Mutating a nanobody against a putative Asgard adenylate kinase

The target is a putative adenylate kinase from the Asgard group, or possibly one domain of it: MQGKKLVILISGTPGTGKTTVADILKDKFSALSINLTDVAIANDFILESDAQRQTKVANLEKLIPYMENLISSHSNNIVIEGHYADVIPDSLISVFIILRTEPHILKQRLIKKQFPPQKVQENLQSEILGACTSAALDNHDRNKIYEVDTSTASLEEIIEKTLILIEERPPSNVGRINWMQKLEDNELLKYF

The starting nanobody, numbered sequentially rather than by an antibody scheme, is: EVQLQESGGGLVQAGGSLRLSCAASGRTFSLLNIGWFRQAPGKEREFVAEITAFGGSTYYADSVKGRFTISRDNAKNTVYLQMNSLKPEDTAVYYCAAYYSGYGIYVYWGQGTQVTVSS

All structures and outcomes described here are computed predictions, not laboratory measurements.

The first design carries Y103N in CDR3 and is predicted to strengthen binding. The nanobody's Tyr103 lies against the target's His83 and Tyr84 and hydrogen-bonds to His83 and Asp86, whereas Asn103 only grazes Pro14, Gln54 and Phe115. These losses cannot explain the gain, though a new salt bridge from nanobody Arg27 to target Asp138 may contribute. This design becomes the baseline, the reference for what follows.

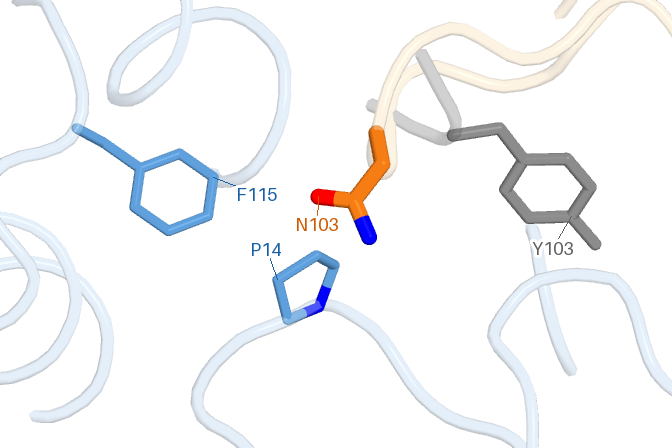
Y103N near Pro14 and Phe115, with the old binder laid onto the new pose, the old side chain gray, the new one orange and target residues blue. Throughout, dashed lines are the polar contacts of just the one model drawn; some don't hold up in repeat predictions, and the text doesn't count them.

With N103F, the modelled interaction gets weaker. The new ring reaches the target's His83 and Cys132, but nanobody Ser101 gives up Glu122 and Asn123 for a backbone hydrogen bond to Ser126. That rearrangement may cost more than the ring earns, and Asn103 stays.

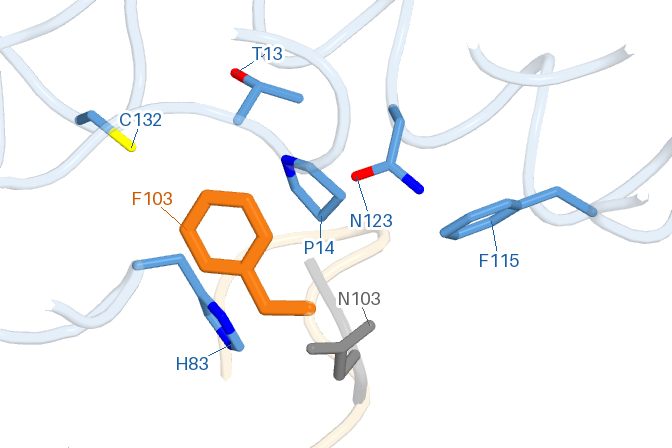
N103F with target residues including His83, Asn123 and Cys132.

Y100F, in CDR3, leaves predicted binding about the same. Either ring rests on the target's helical Ala131 and Ala135, which suggests that the hydroxyl adds little. The baseline keeps Tyr100.

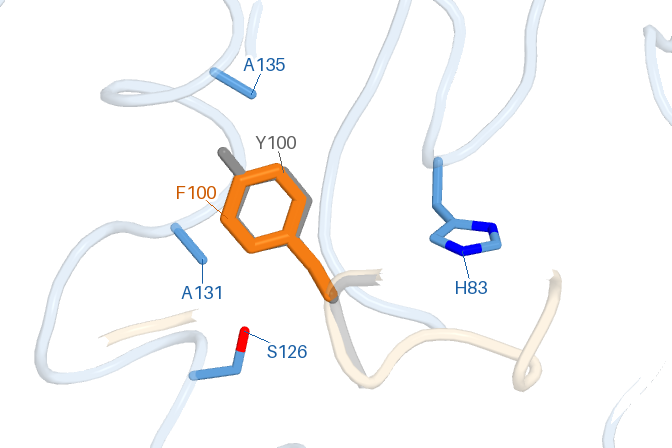
Y100F beside the target's Ala131 and Ala135.

Together, F54I, N103F and V107T are predicted to boost binding. In CDR2, Ile54 keeps the old ring's contacts with target Gln125, Leu129 and Phe192. In CDR3, Thr107 meets Val87 where valine met Leu60 and Tyr84, and Phe103 now nestles among the target's His83, Tyr84, Ala131, Cys132 and Ala135. Since N103F alone was unfavorable, its effect seems to depend on its companions, and no single mutation can take the credit. All three enter the baseline.

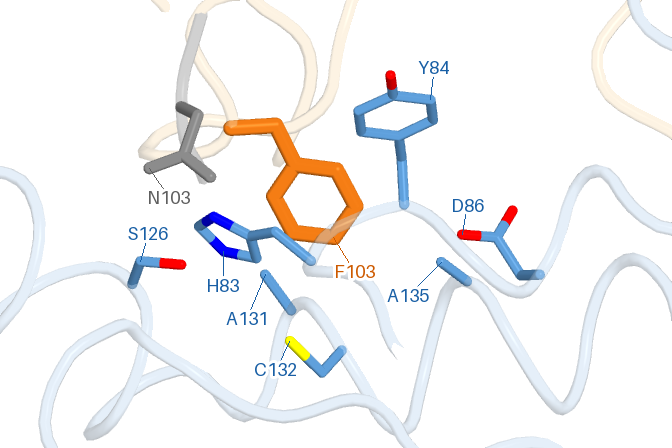
N103F among target His83, Tyr84, Ala131, Cys132 and Ala135, with the old binder laid onto the new pose.

F103S is predicted to diminish binding sharply. Serine still touches the target's His83 but falls short of Tyr84, Ala131, Cys132 and Ala135. In this baseline the ring appears to fill a largely nonpolar pocket that a small polar side chain leaves empty, and Phe103 is retained.

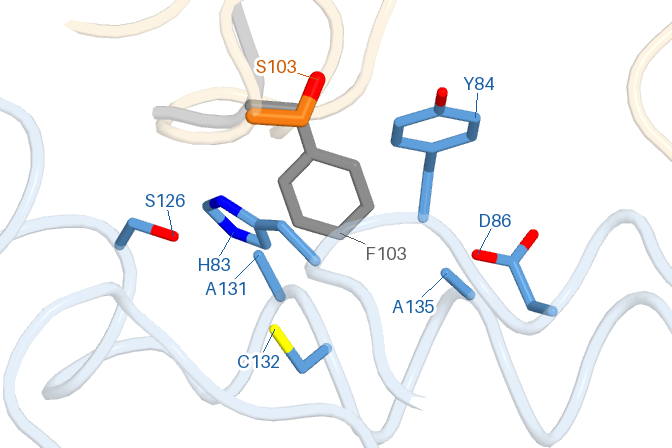
F103S with target His83, Tyr84, Cys132 and Ala135.

The modelled interaction gets stronger with S101M in CDR3. Methionine preserves the backbone hydrogen bond to target Ser126 and lays its long, flexible side chain along Gln125 and Ser126. Covering more of this helix without sacrificing the bond is a plausible source of the gain. The nanobody's Tyr100 and Tyr108 also pick up contacts with Asp138, and Met101 joins the baseline.

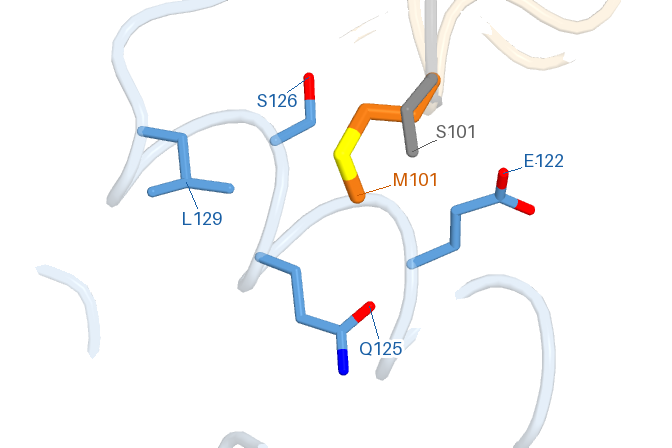
S101M beside the target's Gln125, Ser126 and Leu129.

Y100E is predicted to impair binding severely. The nanobody's Tyr100 now spans target Ala131, Ser134, Ala135 and Asp138, hydrogen-bonding to the last. Glutamate keeps only Ala135 and brings its negative charge close to Asp138. Lost packing and repulsion probably both count, and the mutation is dropped.

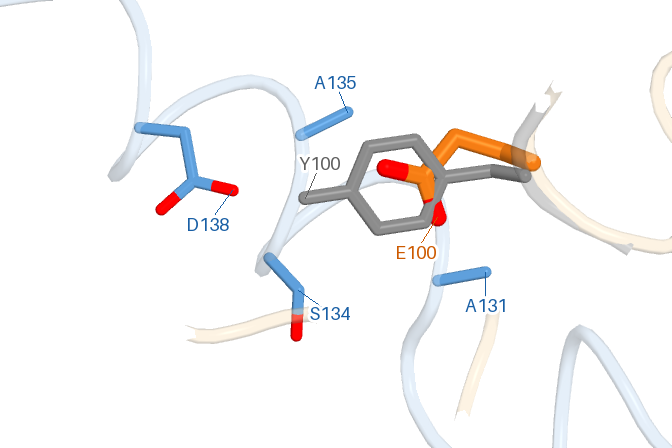
Y100E facing the target's Ala131, Ser134, Ala135 and Asp138.

Combining M101S, F103Y and T107V makes the modelled interaction much weaker. Ser101 no longer covers the target helix, while Val107 adds a contact with Tyr84. Tyr103 hydrogen-bonds to target Asp86 and keeps His83 and Tyr84, but loses Ala131, Cys132 and Ala135. The new polar bond apparently cannot repay the lost packing, although the three effects are not separable. The baseline stands.

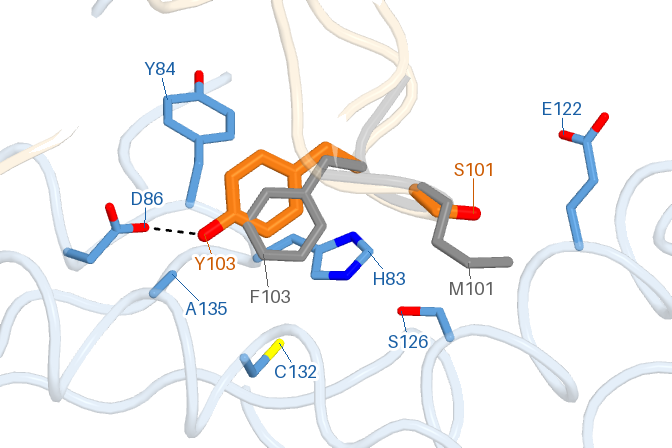
F103Y and M101S with target residues including His83, Asp86, Ser126 and Cys132.

The set Y59F, Y99F and Y100K is predicted to weaken binding. Without their hydroxyls, nanobody positions 59 in CDR2 and 99 in CDR3 lose hydrogen bonds to target Gln118 and Arg53, respectively. Lys100 forms a salt bridge with Asp138 and a hydrogen bond to Ser134 but leaves Ala131. A complementary charge is thus not enough to carry this combination, which is set aside.

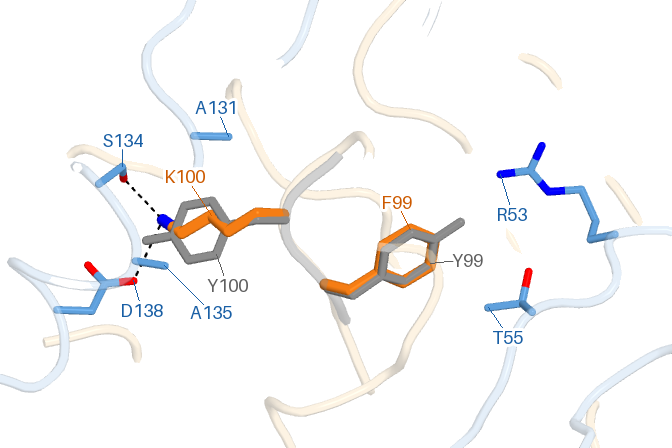
Y100K and Y99F with target Arg53, Thr55, Ser134 and Asp138.

Predicted binding hardly changes with I54T. Threonine gives up the target's Leu129, keeps Phe192 and hydrogen-bonds to Gln125. This patch offers both polar and nonpolar partners, so one kind of contact may offset the other. Ile54 remains in the baseline.

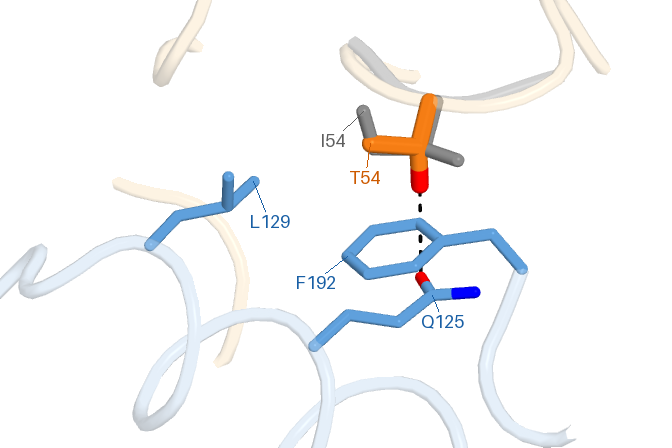
I54T beside the target's Gln125, Leu129 and Phe192.

F103H is predicted to diminish binding. Histidine touches and hydrogen-bonds to the target's His83, yet its smaller, more polar ring loses Tyr84, Ala131, Cys132 and Ala135. The penalty is milder than with serine, but again the pocket seems to reward being filled, and phenylalanine stays.

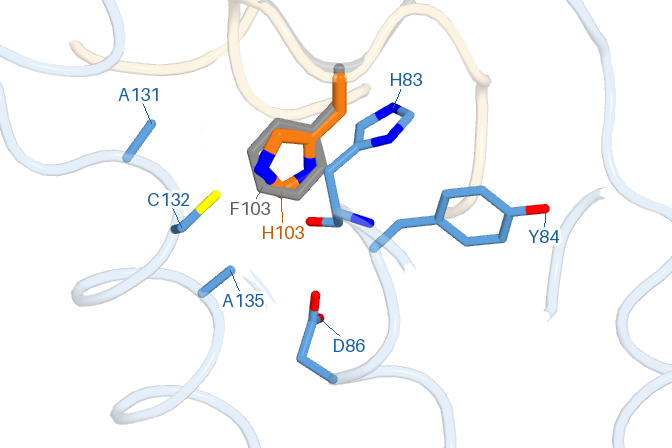
F103H with target His83, Tyr84, Cys132 and Ala135.

When Y59L, Y100R and Y108S are made together, the modelled interaction gets far weaker. The three nanobody tyrosines had contacted the target around Arg53 and Gln118, along Ala131 to Asp138, and at Asp138 and Asn139, respectively. The variant yields no reliable pose, so the loss cannot be traced to particular contacts. None of these mutations is kept.

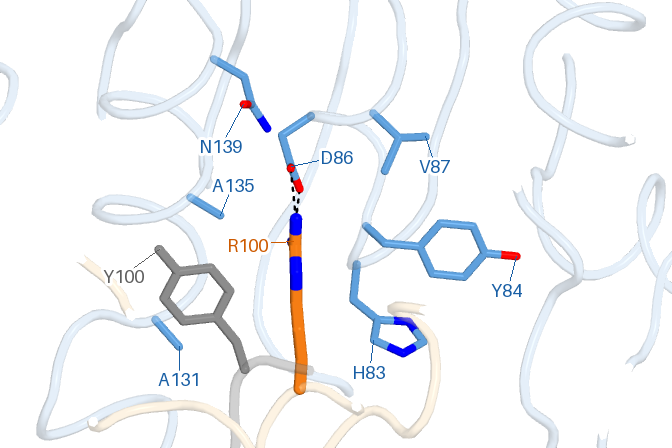
Y100R with target residues including Tyr84, Asp86, Ala131 and Ala135.

Y59E has no clear effect on predicted binding. The nanobody's Tyr59 rests on target Gln52 and Arg53 and hydrogen-bonds to Gln118. Glutamate loses that bond but touches Ala51 and accepts hydrogen bonds from the backbone of Gln52 and Arg53. The exchange looks roughly even, and the baseline is unaltered.

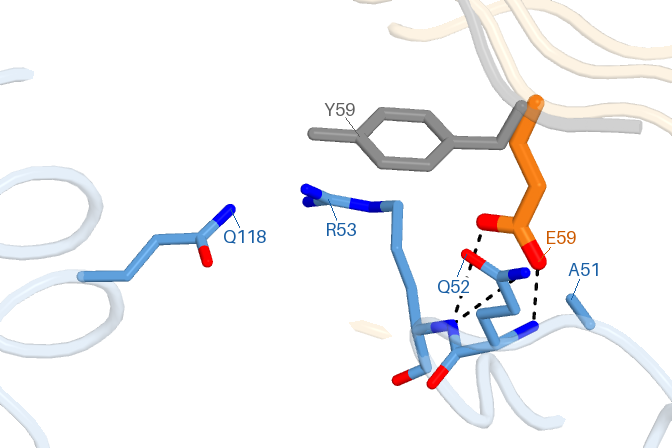
Y59E near the target's Ala51, Gln52, Arg53 and Gln118.

Made in the current baseline, Y100F leaves the modelled interaction essentially unchanged. Phenylalanine loses target Asp138, hydrogen bond included, but still covers Ala131, Ser134 and Ala135. The ring therefore seems to matter more than its hydroxyl. Tyr100 is carried on.

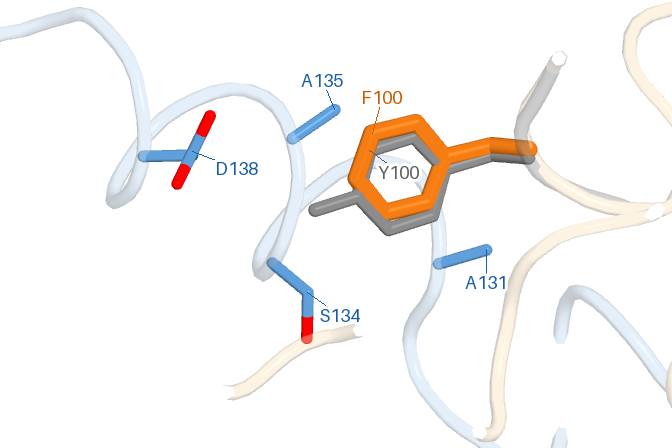
Y100F against the target's Ala131, Ser134, Ala135 and Asp138.

R27Q, in CDR1, is predicted to be about neutral. Neither side chain holds a steady contact with the target, the earlier salt bridge of Arg27 having disappeared with the mutations at 54, 103 and 107. The nanobody's Tyr100 and Tyr108 lose their bonds to target Asp138 while its N-terminal backbone gains others, suggesting that these bonds are interchangeable. Arg27 stays.

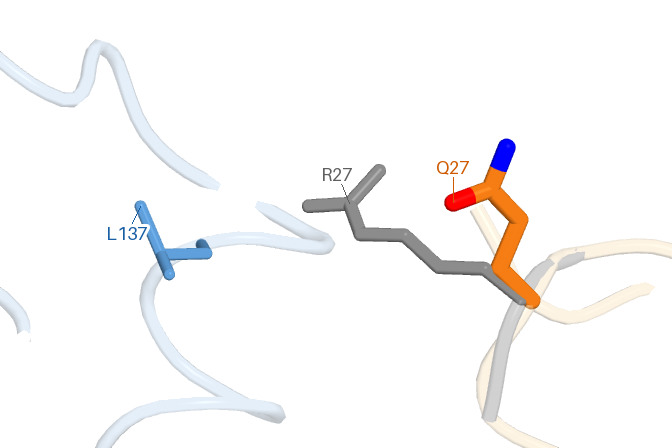
R27Q with the target's Leu137.

L31E, E50Y and Y106F together are predicted to weaken binding greatly. In the baseline nanobody, Leu31 of CDR1 touches target Leu129, Glu50 of CDR2 pairs with Arg53, and Tyr106 of CDR3 lies on Val57 while bonding through its backbone to Lys56 and Ala58. Placing a charge by a leucine and removing a salt bridge could both hurt, but the variant's pose is too uncertain to show this. The design is discarded.

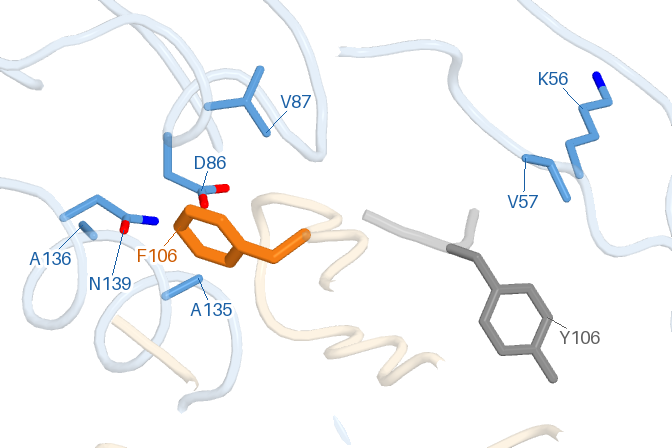
Y106F near target Lys56 and Val57, with the variant laid onto the earlier design's pose.

A design with Y59F, Y100I and G102S is predicted to impair binding. Phe59 loses the hydrogen bond to target Gln118, and Ile100 retains only Ala135. In CDR3, Ser102 contacts the target's Glu122 and Asn123, which glycine only brushed, and hydrogen-bonds to Ser126, while nanobody Met101 loses its own bond to that residue. Reduced coverage at position 100 may contribute, though it is not isolated here. The baseline holds.

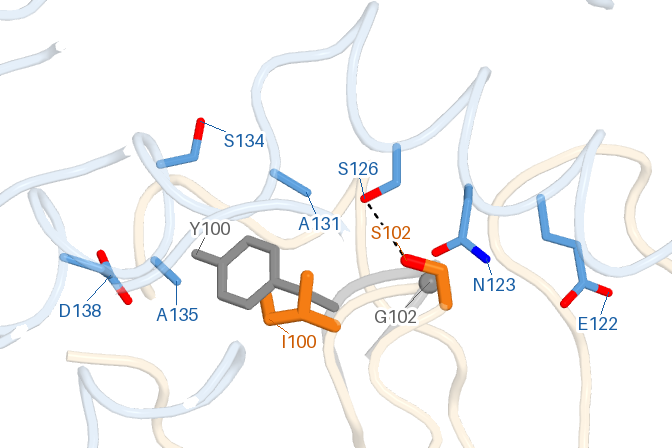
Y100I and G102S with target residues including Glu122, Asn123, Ser126 and Ala135.

With G104S, I105T and Y108W, all in CDR3, the modelled interaction gets weaker. Ser104 keeps the backbone pairing with target Lys56 and adds a hydrogen bond to Lys119, but the smaller Thr105 loses Val57. Trp108 trades hydrogen bonds to Asp138 and Asn139 for packing on Leu60, Val87 and Asn139, and nanobody Tyr100 loses much of its hold on the target helix. Which change is responsible is unclear, and none is adopted.

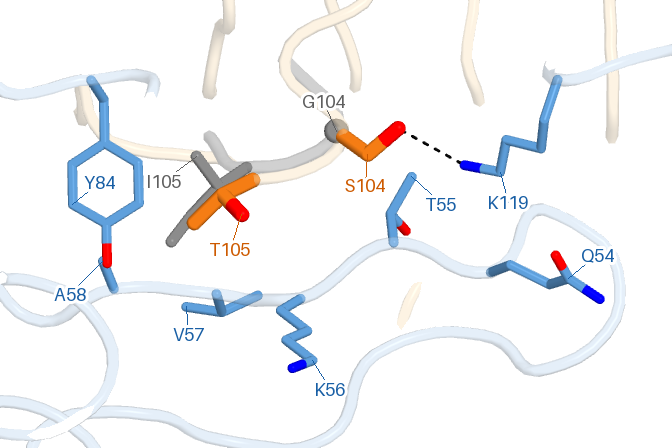
I105T and G104S with target Lys56, Val57, Ala58, Tyr84 and Lys119.

The best design overall carries F54I, S101M, Y103F and V107T. It has a confidently modelled interface and is predicted to bind far more strongly than the starting nanobody: EVQLQESGGGLVQAGGSLRLSCAASGRTFSLLNIGWFRQAPGKEREFVAEITAIGGSTYYADSVKGRFTISRDNAKNTVYLQMNSLKPEDTAVYYCAAYYMGFGIYTYWGQGTQVTVSS

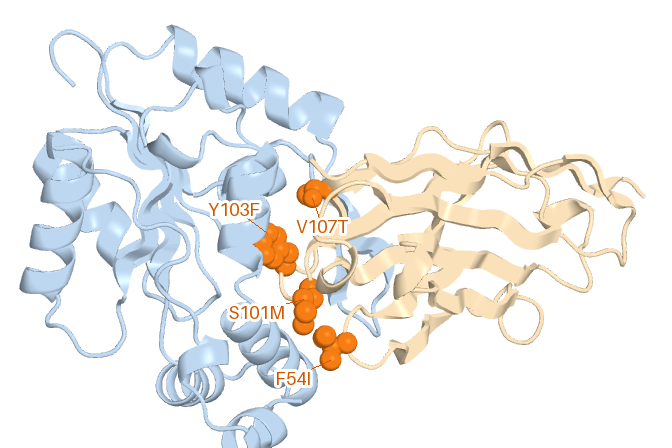
The final complex, with the target pale blue, the binder pale orange and side chains that differ from the start as orange spheres.

The predictions favor a nanobody whose CDR3 carries most of the interface. With Ile54 and Thr107 in place, position 103 is best served by phenylalanine, filling the pocket between the target's His83, Tyr84, Ala131, Cys132 and Ala135. Position 101 favors methionine over serine along target Gln125 and Ser126, and position 100 favors an aromatic ring, tyrosine or phenylalanine, over Ala131 to Ala135. The backbone of nanobody residues 104 and 106 pairs with the target strand at Lys56 and Ala58, supported by nonpolar packing from Ile105 and Tyr106. This pairing, the salt bridge from nanobody Glu50 to target Arg53, and the contacts of nanobody Leu31, Tyr99 and Tyr108 seem worth preserving, although none is tested alone.

The models are more tolerant at nanobody position 54, which accepts isoleucine or threonine, at 59, which accepts tyrosine or glutamate, and at 27. In this setting they disfavor serine or histidine at 103, a negative charge at 100 next to the target's Asp138, and combinations that give up broad packing for an extra hydrogen bond or salt bridge.